Interviewer: The binder covers a patch of ChiS, the chitin-sensing histidine kinase of Vibrionaceae, where a glutamate-rich helix lies beside two short strands and their connecting loop.

The target sequence is MDTMKTTLKVWENSNHKSKFELAEESGLWRVYLDRSTLQTRTLDKYLHIETLPKTPRWRTVLSTIDFVLERSHSHPEGRRELAQMKEQLQQLIHQ

The starting minibinder, of 74 residues, is SAEERRYERLLEEIKRNWEEFKRIIRERGRGNPRLQRLREEFMRLLYELQANGGDVEIAARILREIEEIMREAQ

The predicted pose of the binder on its target:
């Protein structure tokens, strides 16, 4: 269940951008501005097993991985790790 | 206080502009490097707003810079 954490690590290392930029540039996760604070309420639920939704949006997770993979060529080791985790996730959600 | 009310108004205007900017990006941002650069500038200003929460004068400056971004995005 560390798939989204790894996705963020590869994104940040490859592009030097935060999870907020990942959310906005991919268009897959909403960024809220609550007073002066930026929040990614739904995306954050996928960063910890304790908060994972009961019916996770696995297609959105896979799309996020693909978005990052296409933008991670500068970090081939991380890209390979993320691709392996994508395959593992696909196997798990088909069970 | 009057200062707190001014700060709240600034935050509301910044949020309104952010929501409008997101609509602009959804409608015209694909394949538009100028709008992509403006988004990066907008995000930097939002990070600064967050880092300086409560500072009325910083929020006021940020809103002025956001208004320039919005004019360029039109």
């Amino acid at each position: 269940m560390d798939t989204m954490k790894t996705t963020l690590k590869v994104w940040e290392n490859s592009n030097h951008k935060s999870k907020f930029e990942l959310a906005e540039e991919s268009g897959l996760w909403r960024v809220y501005l609550d007073r002066s604070t930026l929040q990614t309420r739904t995306l954050d639920k996928y960063l910890h097993i304790e908060t994972l939704p009961k019916t996770p949006r696995w297609r959105t997770v896979l799309s996020t991985i693909d978005f990052v993979l296409e933008r991670s060529h500068s970090h081939p080791e991380g890209r390979r790790e993320l691709a392996q985790m994508k395959e593992q996730l696909q196997q798990l959600i088909h069970q | 206080s009057a200062e707190e009310r001014r700060y709240e108004r600034l935050l509301e205007e910044i949020k309104r502009n952010w929501e409008e900017f997101k609509r602009i990006i959804r409608e015209r941002g694909r394949g538009n490097p100028r709008l992509q650069r403006l988004r990066e500038e907008f995000m930097r200003l939002l990070y600064e707003l967050q880092a300086n929460g409560g500072d009325v004068e910083i929020a006021a400056r940020i809103l002025r810079e956001i208004e320039e971004i919005m004019r360029e995005a039109q």

How do they meet?

Designer: Two binder helices lie across the patch, reaching the target's helix around Phe20 to Glu25 and its strands and loop from Val31 to Leu38. All structures and outcomes here come from computation, not measurement.

Interviewer: Rate these binder changes together for affinity: glutamate 8 to valine, arginine 39 to glycine and tyrosine 47 to arginine.

Designer: Strongly negative, by prediction. Binder Glu8 gives up a salt bridge with target Arg35, Arg39 a hydrogen bond to the target's Glu24 backbone, and Tyr47 its hydrogen bonds to target Ser18 and Glu21. No reliable bound arrangement emerges, and I can't single out a culprit.

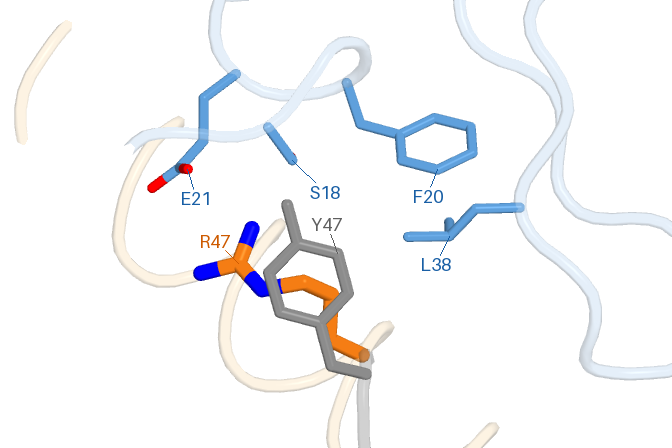
Tyrosine 47 to arginine, with the old side chain gray, the new one orange, and target Ser18, Phe20, Glu21 and Leu38 blue. Each close-up shows one of several predicted models, with close polar atoms joined by dashes; some don't hold up in repeat predictions, and the text doesn't count them.

Interviewer: Would arginine 39 to tyrosine, leucine 46 to tryptophan and glutamine 50 to histidine hurt binding?

Designer: Yes, they're predicted to hurt badly. Binder Leu46 originally rests against target Leu38, whose backbone hydrogen-bonds with binder Gln50. Three new rings may crowd this face, though the design's placement is too uncertain to tell.

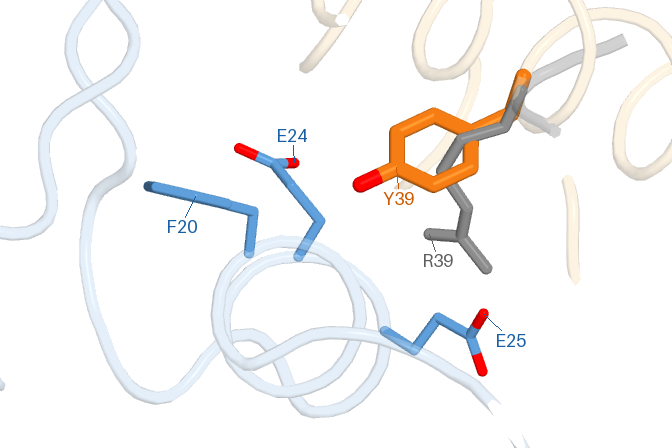
Arginine 39 to tyrosine, overlaid on the earlier pose near target Phe20, Glu24 and Glu25.

Interviewer: If the incumbent, still our starting design, acquires methionine 43 to histidine, which way does binding move?

Designer: Sharply downward, the prediction says, with no dependable pose. Binder Met43 lies against target Phe20, and the more polar histidine probably makes a poor partner for that hydrophobic ring.

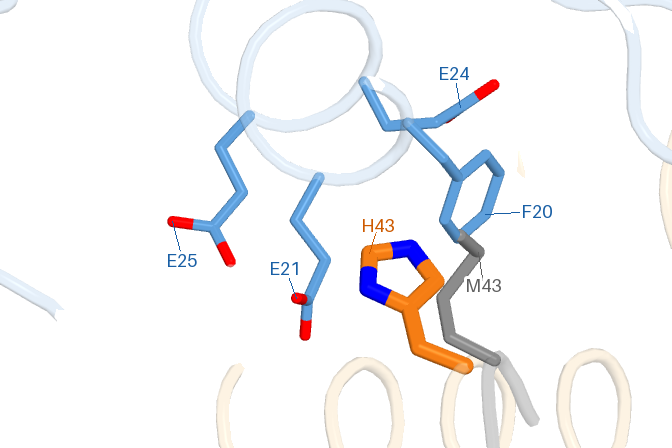
Methionine 43 to histidine, beside target Phe20, Glu21, Glu24 and Glu25.

Interviewer: I'm worried arginine 39 to lysine might wreck binding. Should I be?

Designer: Yes, binding is predicted to worsen greatly. Lysine keeps the bond to the target's Glu24 backbone and adds a salt bridge with that residue, but leaves target Glu25, while binder Met43 loses target Phe20. The lost packing may outweigh the new charge pair.

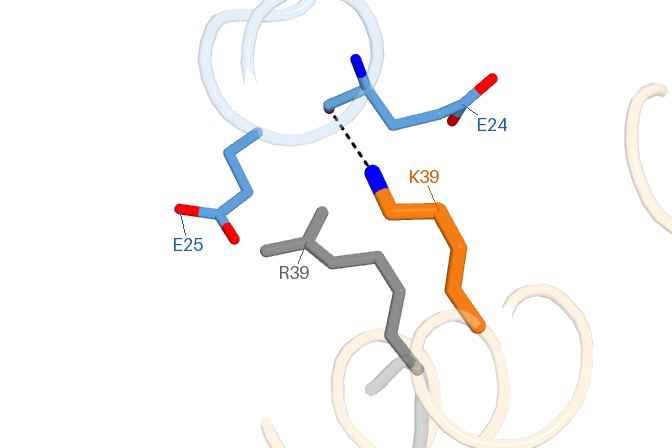
Arginine 39 to lysine, with target Glu24 and Glu25.

Interviewer: Positive, negative or null: tryptophan 18 to arginine, glutamine 50 to methionine and glycine 53 to serine?

Designer: Heavily negative for predicted affinity. Binder Trp18 covers target Glu24 and Val31, and arginine replaces that broad ring with a charged chain. Methionine also lacks glutamine's hydrogen-bonding amide. Either could matter, but there's no trustworthy pose to check.

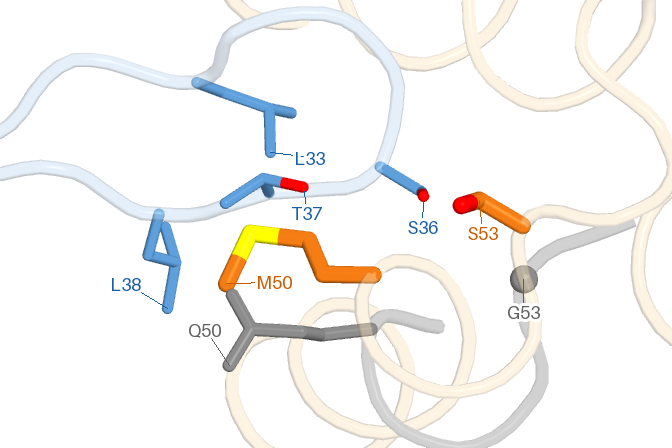
Glutamine 50 to methionine and glycine 53 to serine, overlaid on the earlier pose near target Ser36, Thr37 and Leu38.

Interviewer: Would methionine 43 to phenylalanine hurt how the binder sticks?

Designer: No, it's predicted to help a great deal. Binder Phe43 keeps target Phe20 and also reaches Glu21 and Glu24 on the same helix. Its nonpolar ring plausibly fits against both the target's ring and the glutamates' carbon stems. Binder Arg39 loses its bond to the target's backbone, yet this design becomes the incumbent.

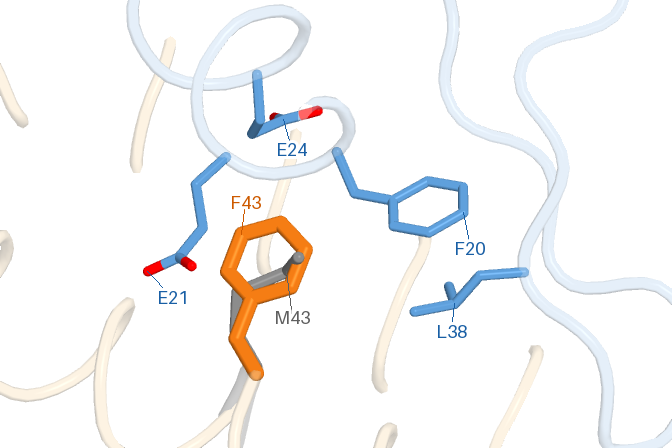
Methionine 43 to phenylalanine, among target Phe20, Glu21, Glu24 and Leu38.

Interviewer: Suppose that incumbent acquires glutamine 50 to glycine. Where does binding go?

Designer: Probably nowhere; the prediction stays about flat. Contacts with target Thr37 and Leu38 give way to a bond between the glycine's backbone and that of target Ser36, while binder Phe43 picks up target Leu38. These may offset each other. The incumbent keeps Gln50.

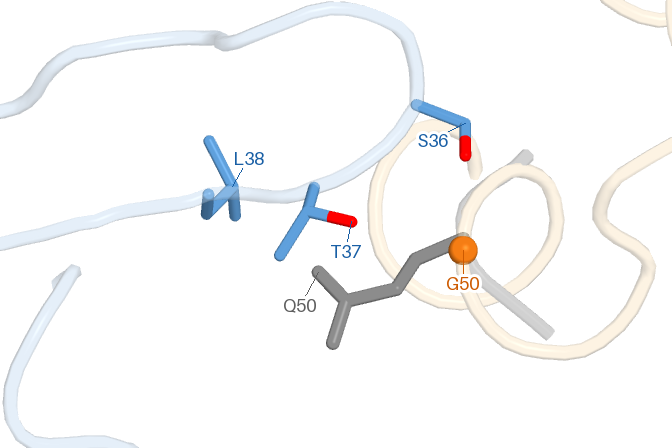
Glutamine 50 to glycine, beside target Ser36, Thr37 and Leu38.

Interviewer: Should I worry about glutamine 50 to tyrosine?

Designer: Yes, modelled binding falls steeply. The ring touches target Phe20, Thr37 and Leu38 but forfeits glutamine's hydrogen bond. Binder Lys15 and Arg39 gain bonds, whereas binder Lys22 loses target Glu24 and Val31, and binder Tyr47 loses target Ser18. I infer that the bulk shifts the whole interface.

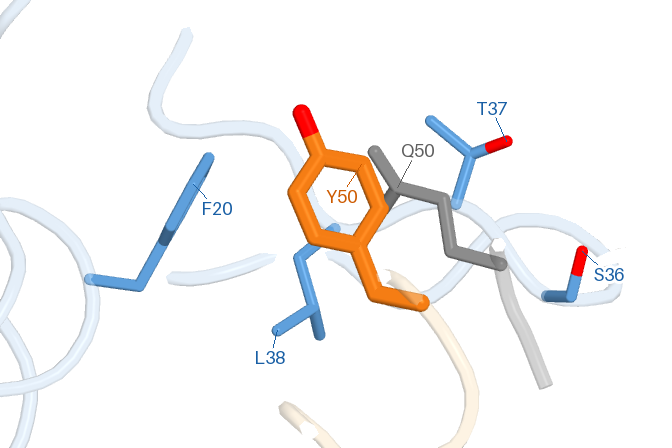
Glutamine 50 to tyrosine, with target Phe20, Ser36, Thr37 and Leu38.

Interviewer: How do you rate leucine 11 to valine, glutamate 41 to arginine and glycine 53 to proline?

Designer: Negative for predicted affinity. Binder Leu11 touches target Arg35 and Ser36, while valine reaches only the arginine. Binder position 41 has no lasting contact either way, and proline, like glycine, only grazes target Ser36. The valine is my suspect, but this design doesn't isolate it.

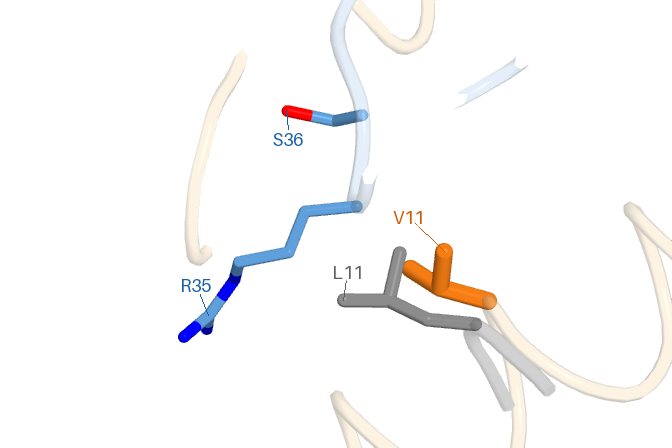
Leucine 11 to valine, against target Arg35 and Ser36.

Interviewer: Would tryptophan 18 to arginine, arginine 39 to tyrosine and leucine 46 to methionine hurt?

Designer: Yes, severely, according to the prediction. The original residues together cover target Glu24, Glu25, Val31 and Leu38, so several supports change at once. Without a credible pose, I can't divide the blame.

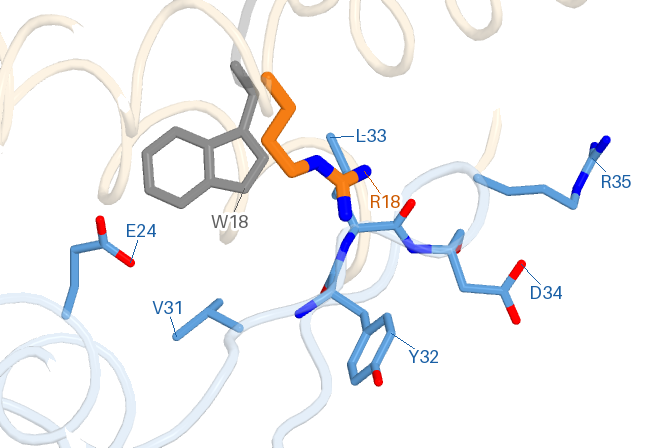
Tryptophan 18 to arginine, overlaid on the earlier pose near target Glu24 and Val31 through Arg35.

Interviewer: If the incumbent takes leucine 11 to valine alone, which way does binding move?

Designer: Far downward, as computed. The contact with target Ser36 disappears again, suggesting that this loop needs leucine's longer reach. The contacts don't explain why the drop is larger here than in the combination.

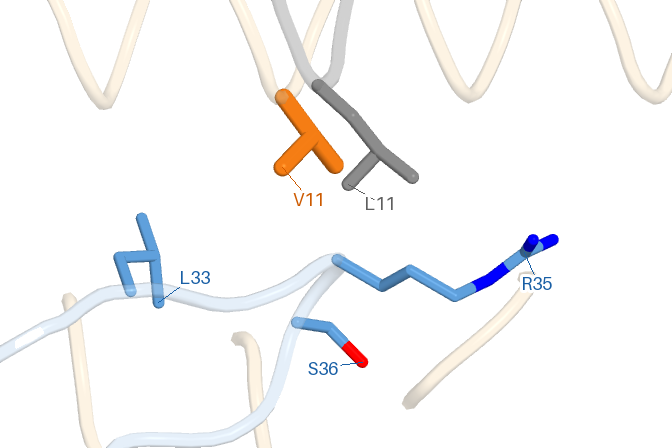
Leucine 11 to valine, near target Leu33, Arg35 and Ser36.

Interviewer: Is glycine 53 to serine cause for worry?

Designer: No, it seems to leave predicted binding alone. Serine, in a binder loop, hydrogen-bonds to target Ser36, and binder Phe43 gains target Leu38. The new bond may merely replace one with water. Gly53 stays in the incumbent.

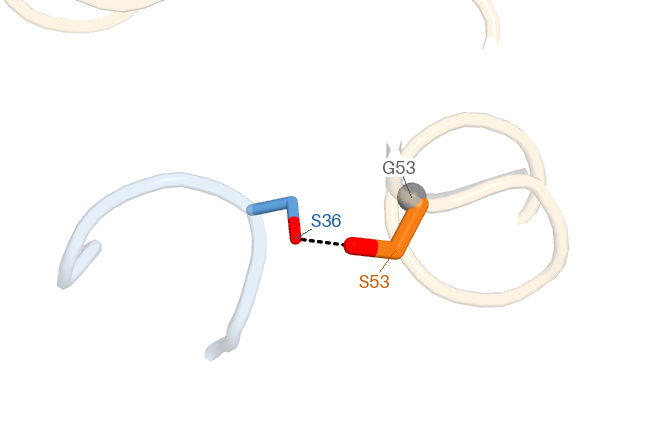
Glycine 53 to serine, beside target Ser36.

Interviewer: Rate glutamate 41 to arginine by itself.

Designer: Null, by prediction. Neither side chain at this spot on the binder's second helix steadily engages the target, which probably explains why reversing the charge matters so little. It isn't carried forward.

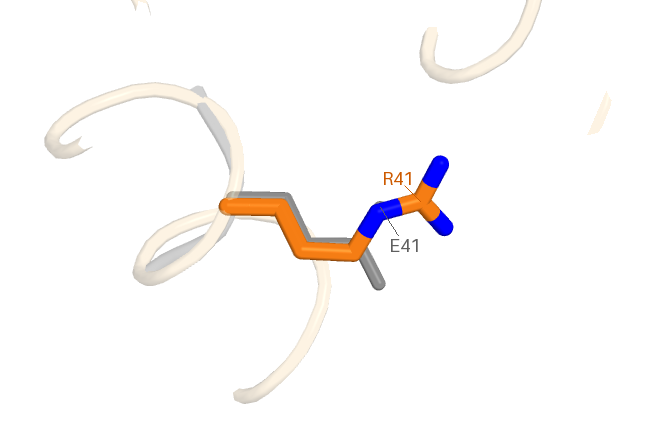
Glutamate 41 to arginine, with no target residue close enough to draw.

Interviewer: Would tryptophan 18 to phenylalanine, lysine 22 to leucine and tyrosine 47 to arginine hurt?

Designer: Yes, a large loss is predicted. Binder Phe18 meets target Val31, Leu33 and Leu38, but leucine can't make lysine's bond to the target's Val31 backbone. Binder Arg47 forms a salt bridge with target Glu21 while giving up target Ser18 and Leu38. Those missing hydrogen bonds may be costly, though no change is isolated.

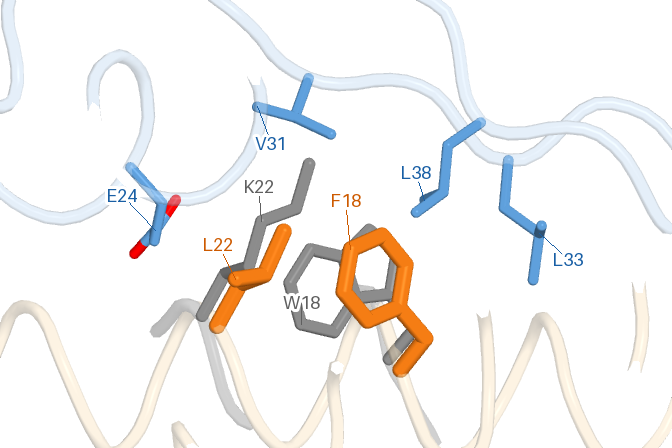
Tryptophan 18 to phenylalanine and lysine 22 to leucine, with target Glu24, Val31, Leu33 and Leu38.

Interviewer: Imagine the incumbent with lysine 15 to arginine, tryptophan 18 to phenylalanine and arginine 34 to histidine. Where does binding go?

Designer: Upward, in the prediction, and all three enter the incumbent. Binder Arg15 settles against target Leu33, which lysine only brushed. Binder Phe18 keeps target Val31 and trades Glu24 for Tyr32 and Leu38, and binder Phe43 also reaches that leucine. Binder position 34 has no steady contact before or after. Fuller packing over the strands is a plausible reason, but the credit belongs to the set.

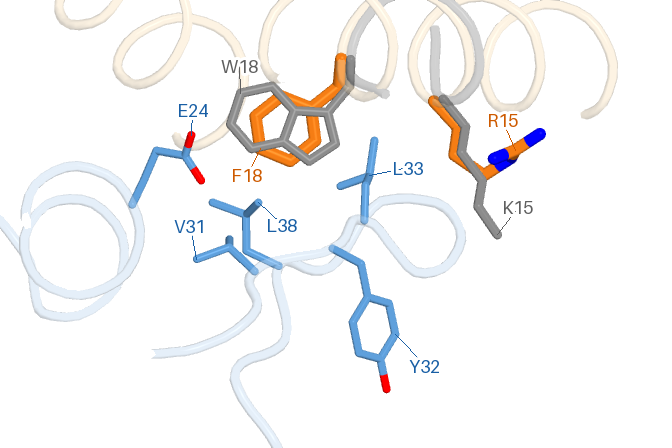
Tryptophan 18 to phenylalanine and lysine 15 to arginine, near target Val31, Tyr32, Leu33 and Leu38.

Interviewer: I'm worried about phenylalanine 18 to glutamine. Should I be?

Designer: Yes, binding is expected to be much weaker. Glutamine only skims target Val31 and Leu33, and binder Tyr47 loses target Glu21 and Leu38. A polar amide apparently can't replace a ring on this hydrophobic patch, so the incumbent stands.

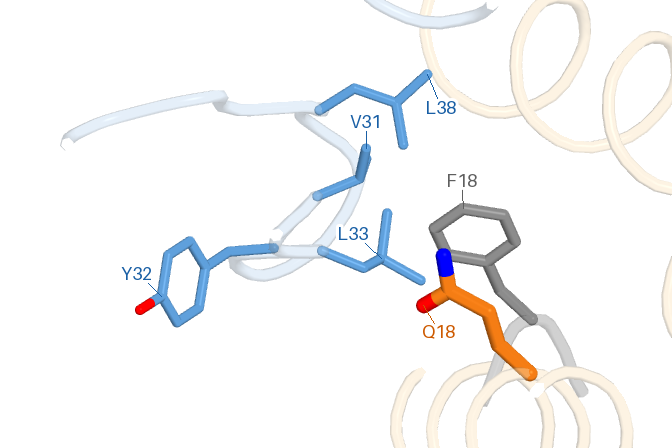
Phenylalanine 18 to glutamine, with target Val31, Tyr32, Leu33 and Leu38.

Interviewer: Which design comes out best overall?

Designer: The one combining methionine 43 to phenylalanine, lysine 15 to arginine, tryptophan 18 to phenylalanine and arginine 34 to histidine. It's predicted to bind far better than the start, with a confidently modelled interface.

Its sequence is SAEERRYERLLEEIRRNFEEFKRIIRERGRGNPHLQRLREEFFRLLYELQANGGDVEIAARILREIEEIMREAQ

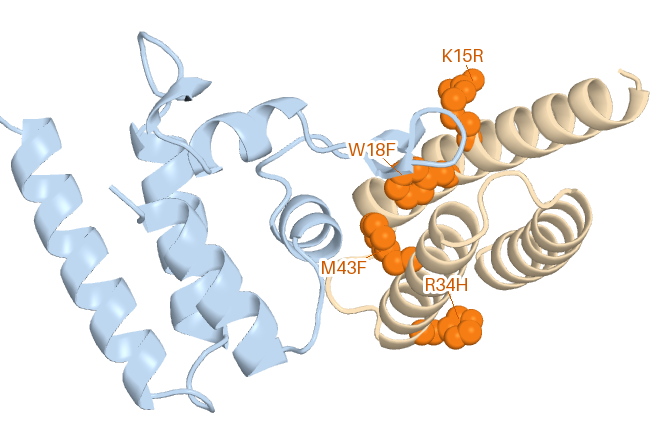
The final complex, with the target pale blue, the binder pale orange and the changed side chains as orange spheres.

Interviewer: So what does this target want from a binder?

Designer: The predictions favor aromatic packing at two binder positions: Phe43 against target Phe20, Glu21, Glu24 and Leu38, and Phe18 against target Val31, Tyr32 and Leu38. Phe43 is the one gain traced to a single change; Phe18 is favored in company with binder His34 and Arg15, which covers target Leu33. Binder position 11 appears to need leucine's reach to target Arg35 and Ser36.

Around that core, they favor keeping binder Arg39 by target Glu25. Combined changes suggest, less firmly, keeping the binder's Glu8 salt bridge, Leu46 packing, and Lys22 and Tyr47 hydrogen bonds. The binder tolerates arginine at 41, glycine at 50 and serine at 53 without clear benefit. The predictions advise against polar replacements at 18 or 43, a shorter side chain at 11, a bulky ring at 50, and assuming that lysine can stand in for arginine at 39.